# Editing a helical minibinder against a globin-like protein

The site on this globin-like protein from an Oceanospirillaceae bacterium mixes aromatic and aliphatic side chains with polar and charged ones. A binder has to cover the greasy surface without crowding it or stranding polar groups away from water. All structures and binding outcomes here were computed, and none was measured at the bench.

Target sequence: MIETVQQSSKQTFYEMLGGEQVVYELVEHFYDIVETDLIGEPVHVLHQQGMGINHLRQAQFEYLSGFLGGPQLYIERYGHSINRKIHEHLEIGTPEIEAWLKCMAKAIDKTGVSAGAQQQLMTVFKHAAKKLNTAKD

Starting 63-residue minibinder: SPPMTFEEAEEAMLEKIRKGEATASEFERIINEYMAHAPEDRALEDFLKLAGIAFIYFMLKGH

A model of the two together, with the target as the first chain:
């Protein structure tokens, strides 16, 4: 159960970052960069090919909240897994992964979280991106 | 059987991706299986690394 995994830590990353408001701002900054900055173009193109961009901000806020150890808003709001249908047709490569990482780094910087939290998040995301790059092949 | 190691959990998630079998529920199952036995002094770091793979993958897929 996701709840059990997220409760294995006494202080969640969600709490360390500043909770709901900070996570909301991070997601807003991320998607603003994806939509308006040239570094975001590979991610922007990918999202336009999926379910469309209008639902991504709220859904990603809900998913990121749970990922970081906060409320499981995505499960509560979308009790059945609707994401199965929208994920199957999209392909992800190195350009998309690298653009994602650049956009997230910029968004974290704009959100103004502590330097320690910024470093911890980016260390984790860089590791995850490196691993994803080995799987696409 | 012996508890899953972190490296085994990480590779299991990547293999699901390589085979086109990755789903949110499969990632959750793998992460939960590892986290049930994760060493206390590594649990936060290991969780974030595994969950990070799932998060980036599904953010790009447009979940």
């Amino acid at each position: 159960m996701i709840e059990t995994v997220q409760q294995s830590s006494k202080q969640t990353f969600y709490e360390m970052l500043g909770g709901e408001q900070v996570v909301y701002e991070l997601v807003e900054h991320f998607y603003d960069i994806v939509e308006t900055d040239l570094i975001g173009e590979p991610v922007h193109v990918l999202h336009q090919q999926g379910m469309g961009i209008n639902h991504l901000r709220q859904a990603q806020f809900e998913y990121l909240s749970g990922f970081l150890g906060g409320p499981q808003l995505y499960i509560e709001r979308y009790g059945h897994s609707i994401n199965r249908k929208i994920h199957e047709h999209l392909e992800i490569g190195t350009p998309e992964i690298e653009a994602w990482l650049k956009c997230m780094a910029k968004a974290i910087d704009k959100t103004g979280v502590s330097a320690g939290a910024q470093q911890q998040l980016m260390t984790v995301f860089k590791h995850a991106a490196k691993k994803l790059n080995t799987a696409k092949d | 059987s012996p508890p899953m190691t972190f490296e085994e959990a990480e590779e299991a998630m990547l293999e699901k991706i390589r085979k086109g079998e990755a789903t949110a529920s499969e990632f959750e199952r793998i992460i939960n299986e590892y986290m049930a036995h994760a060493p206390e002094d590594r649990a936060l770091e290991d969780f974030l690394k595994l969950a990070g793979i799932a998060f980036i993958y599904f953010m790009l897929k447009g979940h």

Each variant was built on the current lead, initially the starting design, and compared with it. Edits always refer to the binder.

## R18K+I53F

R18, on helix 1, hydrogen bonded to the target's T134 backbone, while I53, on helix 3, lay against target A128 and K131. R18K+I53F made for a much worse predicted binder. K18 lost the hydrogen bond, and F53 traded target A128 for L132. Either the missing bond or the ring's bulk could have been responsible.

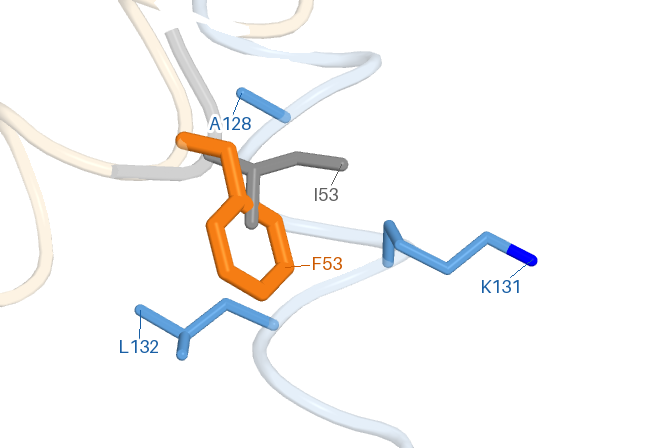
I53F beside target A128, K131 and L132, with the old side chain gray, the new one orange and target residues blue. Dashes in these pictures mark polar contacts in a single prediction; the text counts only contacts that most of the models share.

## F55R+F58W

F55 sat among target Y63, L64, F67, W100 and F125, and F58 touched target H87. Introducing F55R+F58W gave a steep decline in predicted binding. R55 hydrogen bonded to target Q60 but left F67, W100 and F125, while W58 moved to target Y63 and N83. A charge probably suited that aromatic cluster poorly.

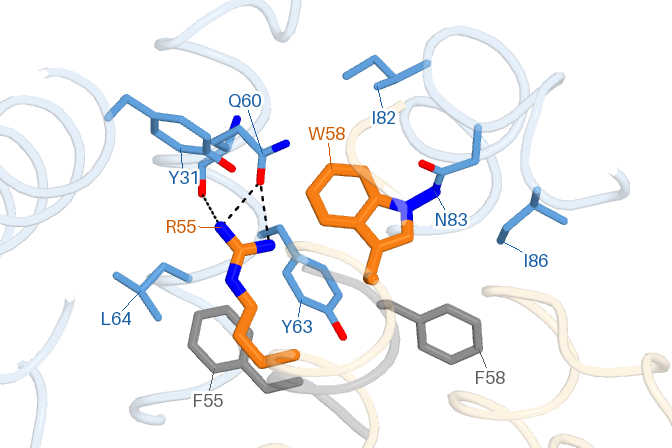
F55R+F58W near target Q60, Y63, L64 and N83.

## F58Y+L60A

F58 rested on target H87, and L60 reached into a pocket formed by target V43, L46, I92, E96, I97 and W100. Following F58Y+L60A, the design was predicted to bind more weakly. Y58 shifted to target I86, and A60 only grazed the pocket, suggesting that a methyl group left it underfilled.

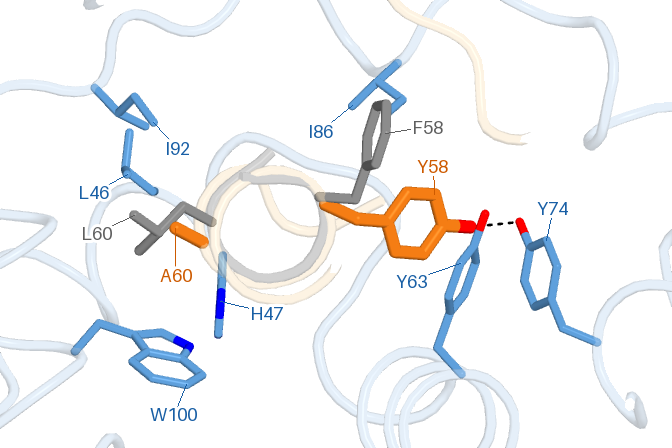
F58Y+L60A with target L46, I86, I92 and W100.

## I53E+L60I

I53 contacted target A128 and K131, while L60's pocket extended to target V43 and L46. Versus the current lead, I53E+L60I was predicted to be by far the weaker binder. E53 kept its neighbors without forming a salt bridge to target K131, and I60 lost target V43 and L46. An unpaired charge and branching close to the backbone were both plausible costs.

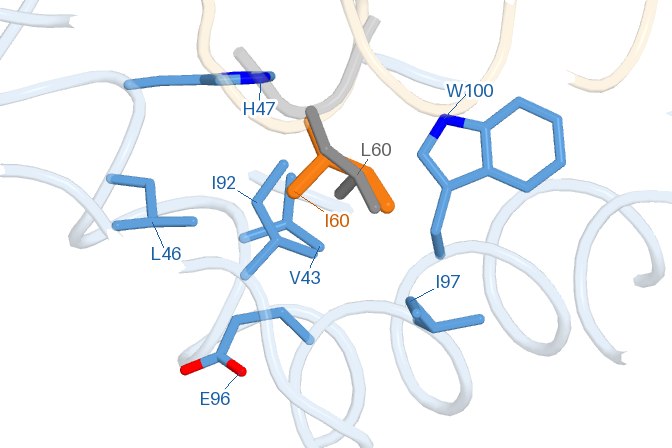
L60I among target V43, L46, I92, I97 and W100.

## L14P+F55H

L14 leaned on target K131 and A135, and F55 occupied the aromatic cluster. The sequence containing L14P+F55H was modelled as binding more loosely. P14 retained those contacts, although binder E11 replaced E10 in a salt bridge to target K131. H55 hydrogen bonded to target Q60 and lost F67. Proline may have strained helix 1, and imidazole offered less hydrophobic surface than phenyl.

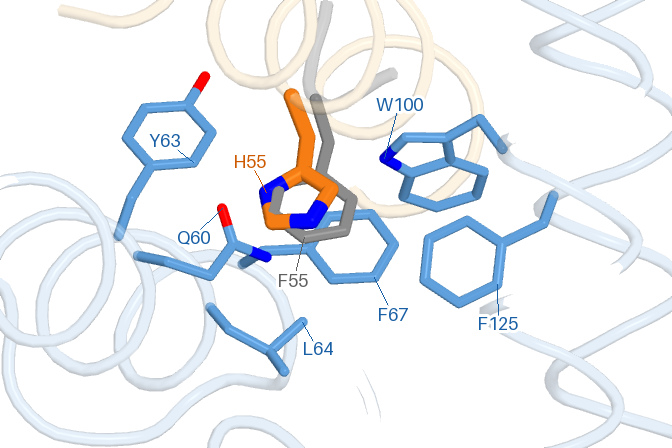
F55H with target Q60, Y63, F67, W100 and F125.

## K61R+H63Q

K61 hydrogen bonded to the target backbone at H87 and L90, and the binder's terminal H63 to target Q60. The call for K61R+H63Q was that predicted binding stayed roughly flat, so neither edit was kept. R61 lay against target L90 and I92, while Q63 made only glancing contacts. The original hydrogen bonds disappeared, suggesting that they were dispensable.

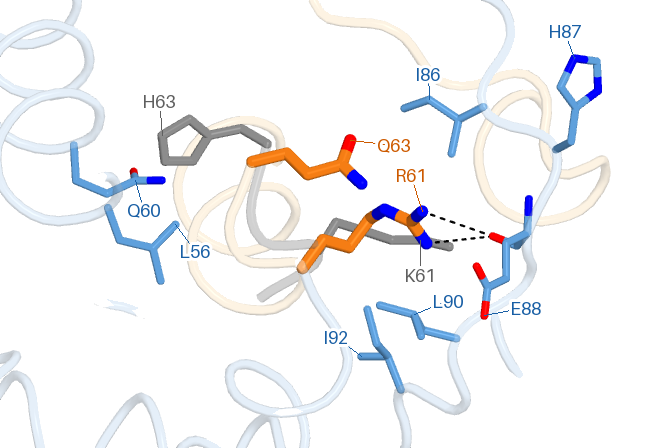
K61R+H63Q near target Q60, H87, L90 and I92.

## E10R+L60V

E10 formed a salt bridge with target K131 and a hydrogen bond with H127, while binder L60 filled its pocket. Against the target, E10R+L60V made for a far worse predicted binder. No reliable pose emerged, so new contacts could not be read. Repulsion from target K131 and valine's shorter reach were possible causes.

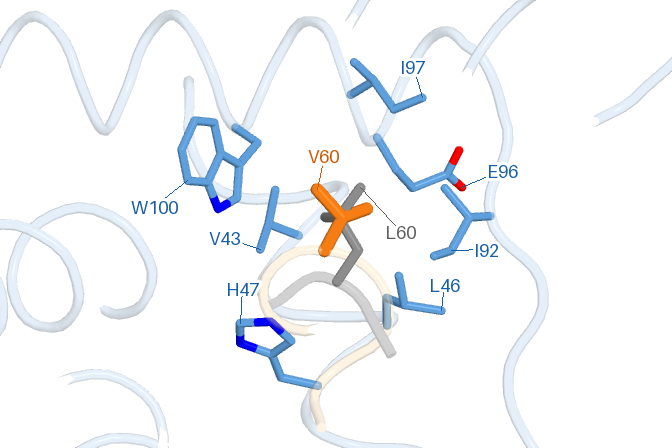
L60V with target V43, L46, I92 and W100.

## I56M+K61A

I56 touched target W100, F125, A128, A129 and L132, and K61 held the backbone of the target's H87 loop. Introducing I56M+K61A improved predicted binding, and this variant became the current lead. M56 reached target L101 while giving up F125, and A61 settled against target I86 without the lysine's hydrogen bonds. Flexible, unbranched methionine may have fitted the cavity better, though the edits were not tested separately.

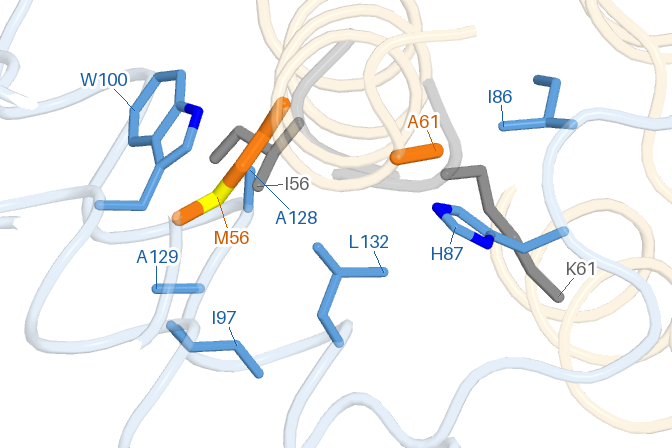
I56M+K61A with target I86, H87, W100, A128 and L132.

## T23E+M56F

T23, in a binder loop, lay along target N83, R84 and K85, and M56 sat between target W100 and L132. Following T23E+M56F, binding was expected to be much weaker. E23 only brushed the target loop despite its positive charges. F56 added target I97 and F125, but binder R18 lost its bond to target T134. The rigid ring may have displaced the binder, or the loosened loop may have mattered more.

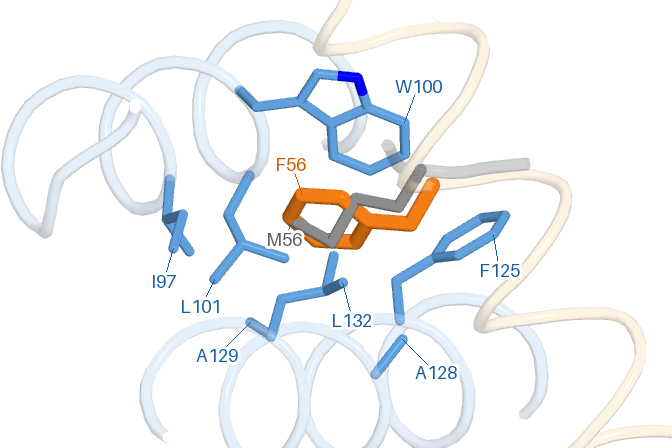
M56F among target I97, W100, L101, F125 and L132.

## E10Q+H63D

E10 paired with target K131, and H63 now rested on target L56 and I82. Compared with the current lead, E10Q+H63D was computed to be the weaker binder. Q10 preserved the hydrogen bond to target H127 but lost the salt bridge, and D63 scarcely engaged anything. Losing the charge pair was a plausible cause, as was placing a carboxylate near hydrophobic side chains.

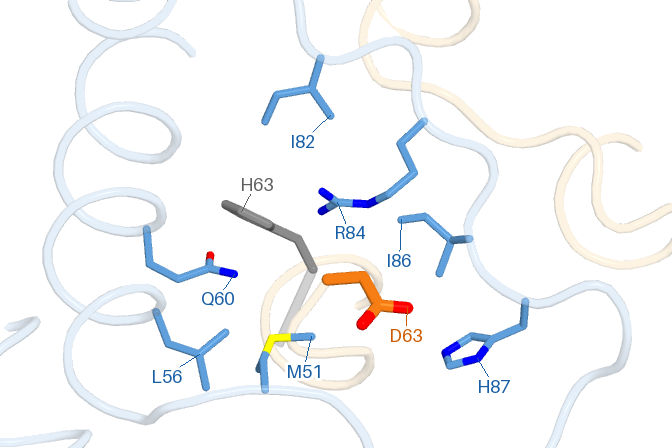
H63D near target M51, L56, I82, R84 and I86.

## A24L+L44D

A24, on helix 2, touched target Y63 and I82, whereas L44, on helix 3, had no consistent target partner. The sequence containing A24L+L44D was predicted to bind about as tightly as before and was not retained. L24 added target Y74 and I86, plus a backbone hydrogen bond with I82, while D44 skimmed target S8. The contacts did not explain why no gain followed.

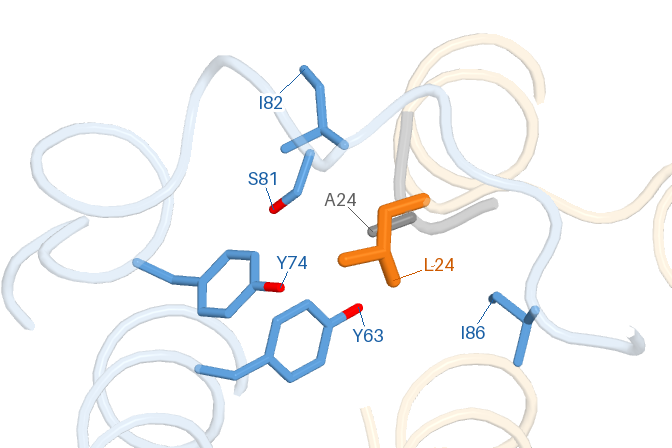
A24L beside target Y63, Y74, I82 and I86.

## A24F+F27L+F55A+M59W

A24 touched target Y63 and I82, F27 had no lasting target contact, and F55 met target L64 and F125. M59 nestled among target F30, Y31, W100 and M104. The call for A24F+F27L+F55A+M59W was that predicted binding went down. F24 and W59 spread over more of the target, L27 stayed unengaged, and A55 touched target Y63 and F67 instead. Added bulk elsewhere apparently could not replace the ring at binder position 55, and may itself have caused crowding.

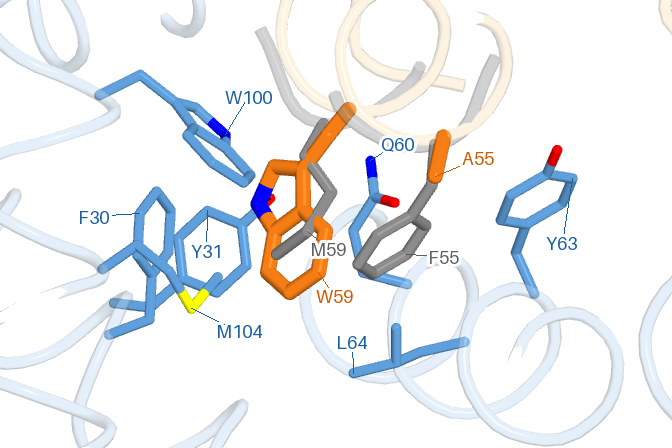
F55A+M59W with target F30, Y31, Y63, L64 and W100.

## F55Y+M59S

F55 contacted target L64 and F125, and M59 occupied the recess by target F30, Y31 and W100. F55Y+M59S made for a better predicted binder and became the current lead. Y55 engaged target Y63 and W100 as well. S59 gave up much of methionine's packing but hydrogen bonded to target Y31 and W100, keeping the backbone bond to H47. A small hydroxyl side chain may have satisfied those polar ring groups while leaving room for binder Y55, though neither edit could be credited alone.

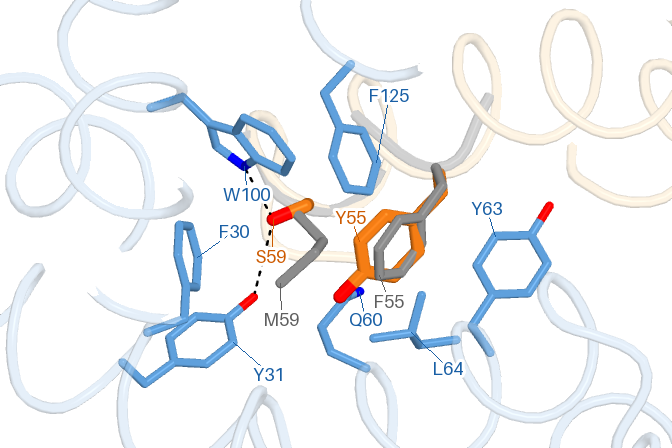
F55Y+M59S with target Y31, Y63, L64, W100 and F125.

## Y57K+A61Y

Y57 spanned target I86, I92 and L132, while A61 lightly touched target I86, L90 and I92. Introducing Y57K+A61Y brought a decline in modelled binding. K57 gained a salt bridge with target E88 but lost I86 and I92, and Y61 hydrogen bonded to the target's H87 backbone. The new polar contacts probably did not repay the lost hydrophobic cover.

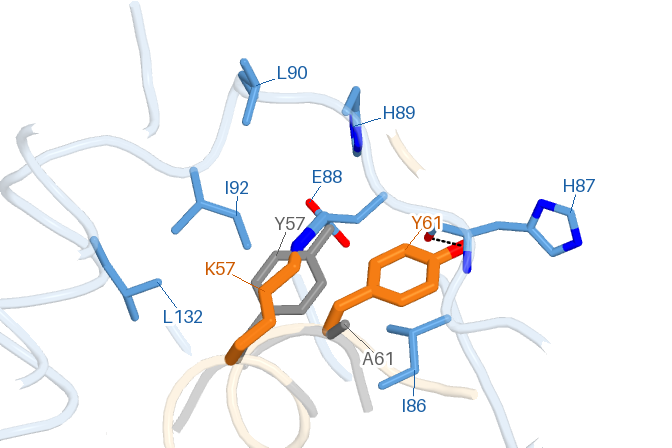
Y57K+A61Y near target I86, H87, E88, I92 and L132.

## N32T+F47Y+K49F+A51S

N32 lacked a stable target contact, F47 touched target V5 and F67, K49 met target H127, and A51 faced target F67. Following N32T+F47Y+K49F+A51S, predicted binding was about as strong as before, and the current lead stood. T32 remained free and S51 kept its partner. Y47 switched to target I2 and the G66 backbone, while F49 added target T123 and V124. These positions seemed tolerant, unless gains and losses cancelled.

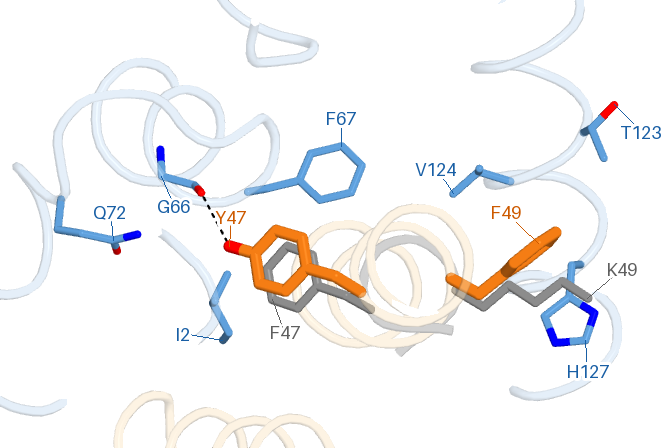
F47Y+K49F with target I2, G66, F67, V124 and H127.

## F27L+M35I+L44F+F58M

F27 had no regular target partner, M35 touched target V5, L44 grazed target Q7, and F58 lay on target Y63 and I86. Versus the current lead, F27L+M35I+L44F+F58M was predicted to be the stronger binder, and it took over. L27 brushed target I86, and I35 kept its contact. F44 covered target V5, Q6, Q7 and F13, while M58 added target F67. Better packing at the target's N-terminus or around binder M58 could have explained the gain.

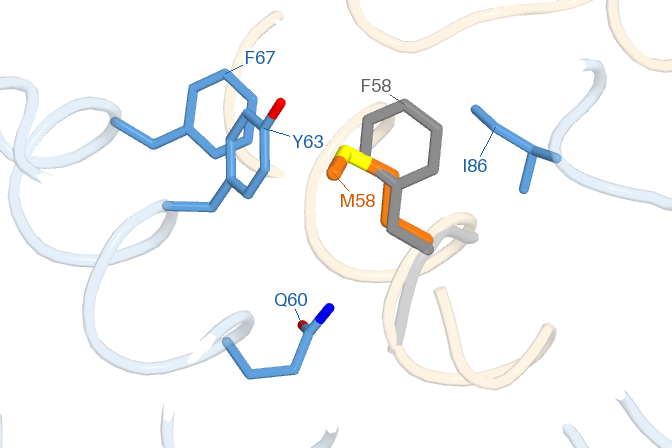
F58M beside target Q60, Y63, F67 and I86.

## E10F+E28D+F47D+A51V

E10 paired with target K131, and E28 hydrogen bonded to target S81. F47 covered target I2, V5 and F67, the last shared with binder A51. The sequence containing E10F+E28D+F47D+A51V was computed to bind far more loosely. Its placement was too uncertain to assign contacts. Removing a salt bridge and putting aspartate against a greasy patch were likely liabilities.

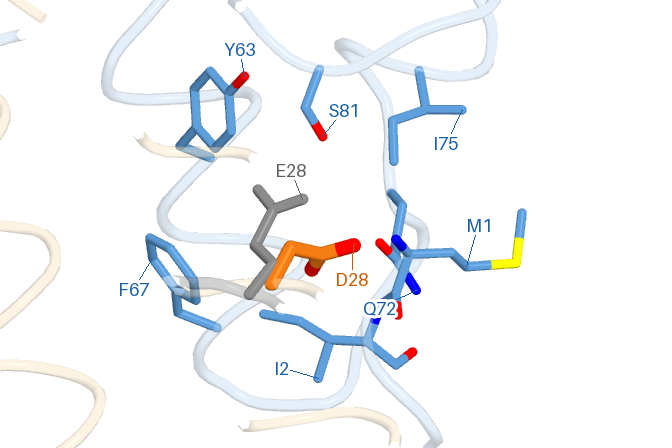
E28D, with the variant laid onto the earlier design's pose, near target M1, I2 and S81.

## S25E+F44D+G52N+M56R

S25 hydrogen bonded to the target's I82 backbone, and F44 covered its N-terminal segment. G52 lay close to target V124, F125 and A128, and M56 filled the cavity by target L101. The call for S25E+F44D+G52N+M56R was that predicted binding fell sharply. No trustworthy pose was found. Arginine would presumably have buried a charge, and asparagine may have needed room that glycine did not.

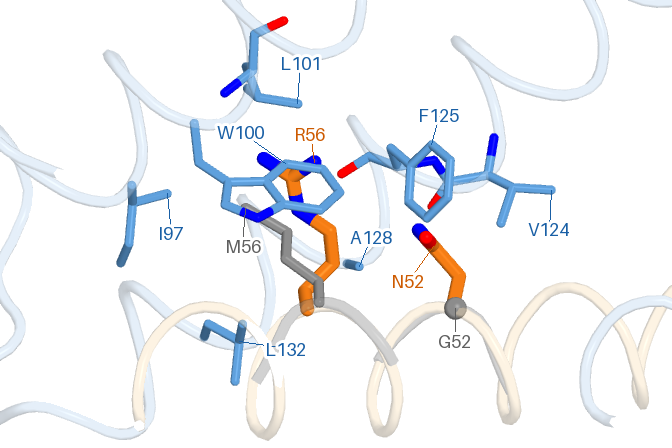
G52N+M56R, with the variant laid onto the earlier design's pose, near target W100, L101, V124, F125 and A128.

## The resulting design

The best design carried F27L+M35I+L44F+F55Y+I56M+F58M+M59S+K61A. It was predicted to bind far better than the starting design, with a confidently modelled interface.

Final sequence: SPPMTFEEAEEAMLEKIRKGEATASELERIINEYIAHAPEDRAFEDFLKLAGIAYMYMSLAGH

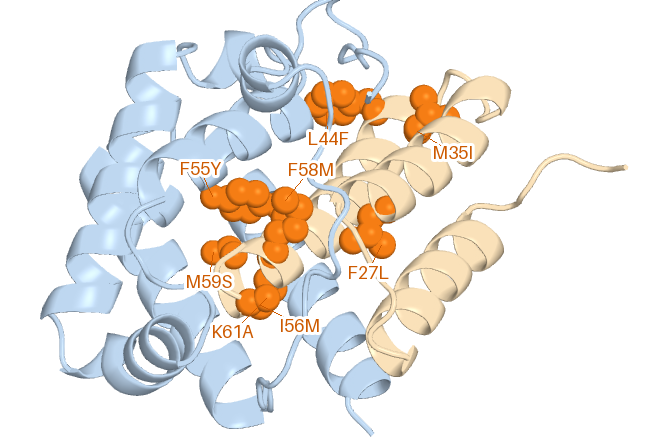
The final complex, with the target pale blue, the binder pale orange and side chains that differ from the start as orange spheres.

## What this target wants from a binder

Because edits came in groups, preferences at single positions remained inferences. The predictions favored an interface carried by binder helix 3, with a large, uncharged aromatic at 55 against target Y63, W100 and F125. Alongside it they favored flexible methionine at binder position 56, a small hydrogen-bonding serine at 59, and leucine at 60 reaching toward target L46 and I97.

Around that core, the favored binder had isoleucine at 53, tyrosine at 57, methionine at 58 and small residues at 52 and 61. Phenylalanine at 44 covered the target's N-terminal segment, and glutamate at 10 paired with target K131.

The predictions argued against charges at binder positions 53, 55, 56 and 57, bulky rings at 53, 56 and 59, shorter or beta-branched residues at 60, and loss of the negative charge at 10. They tended to favor side chains matched to the shape and polarity of each pocket over those that simply touched more of the target.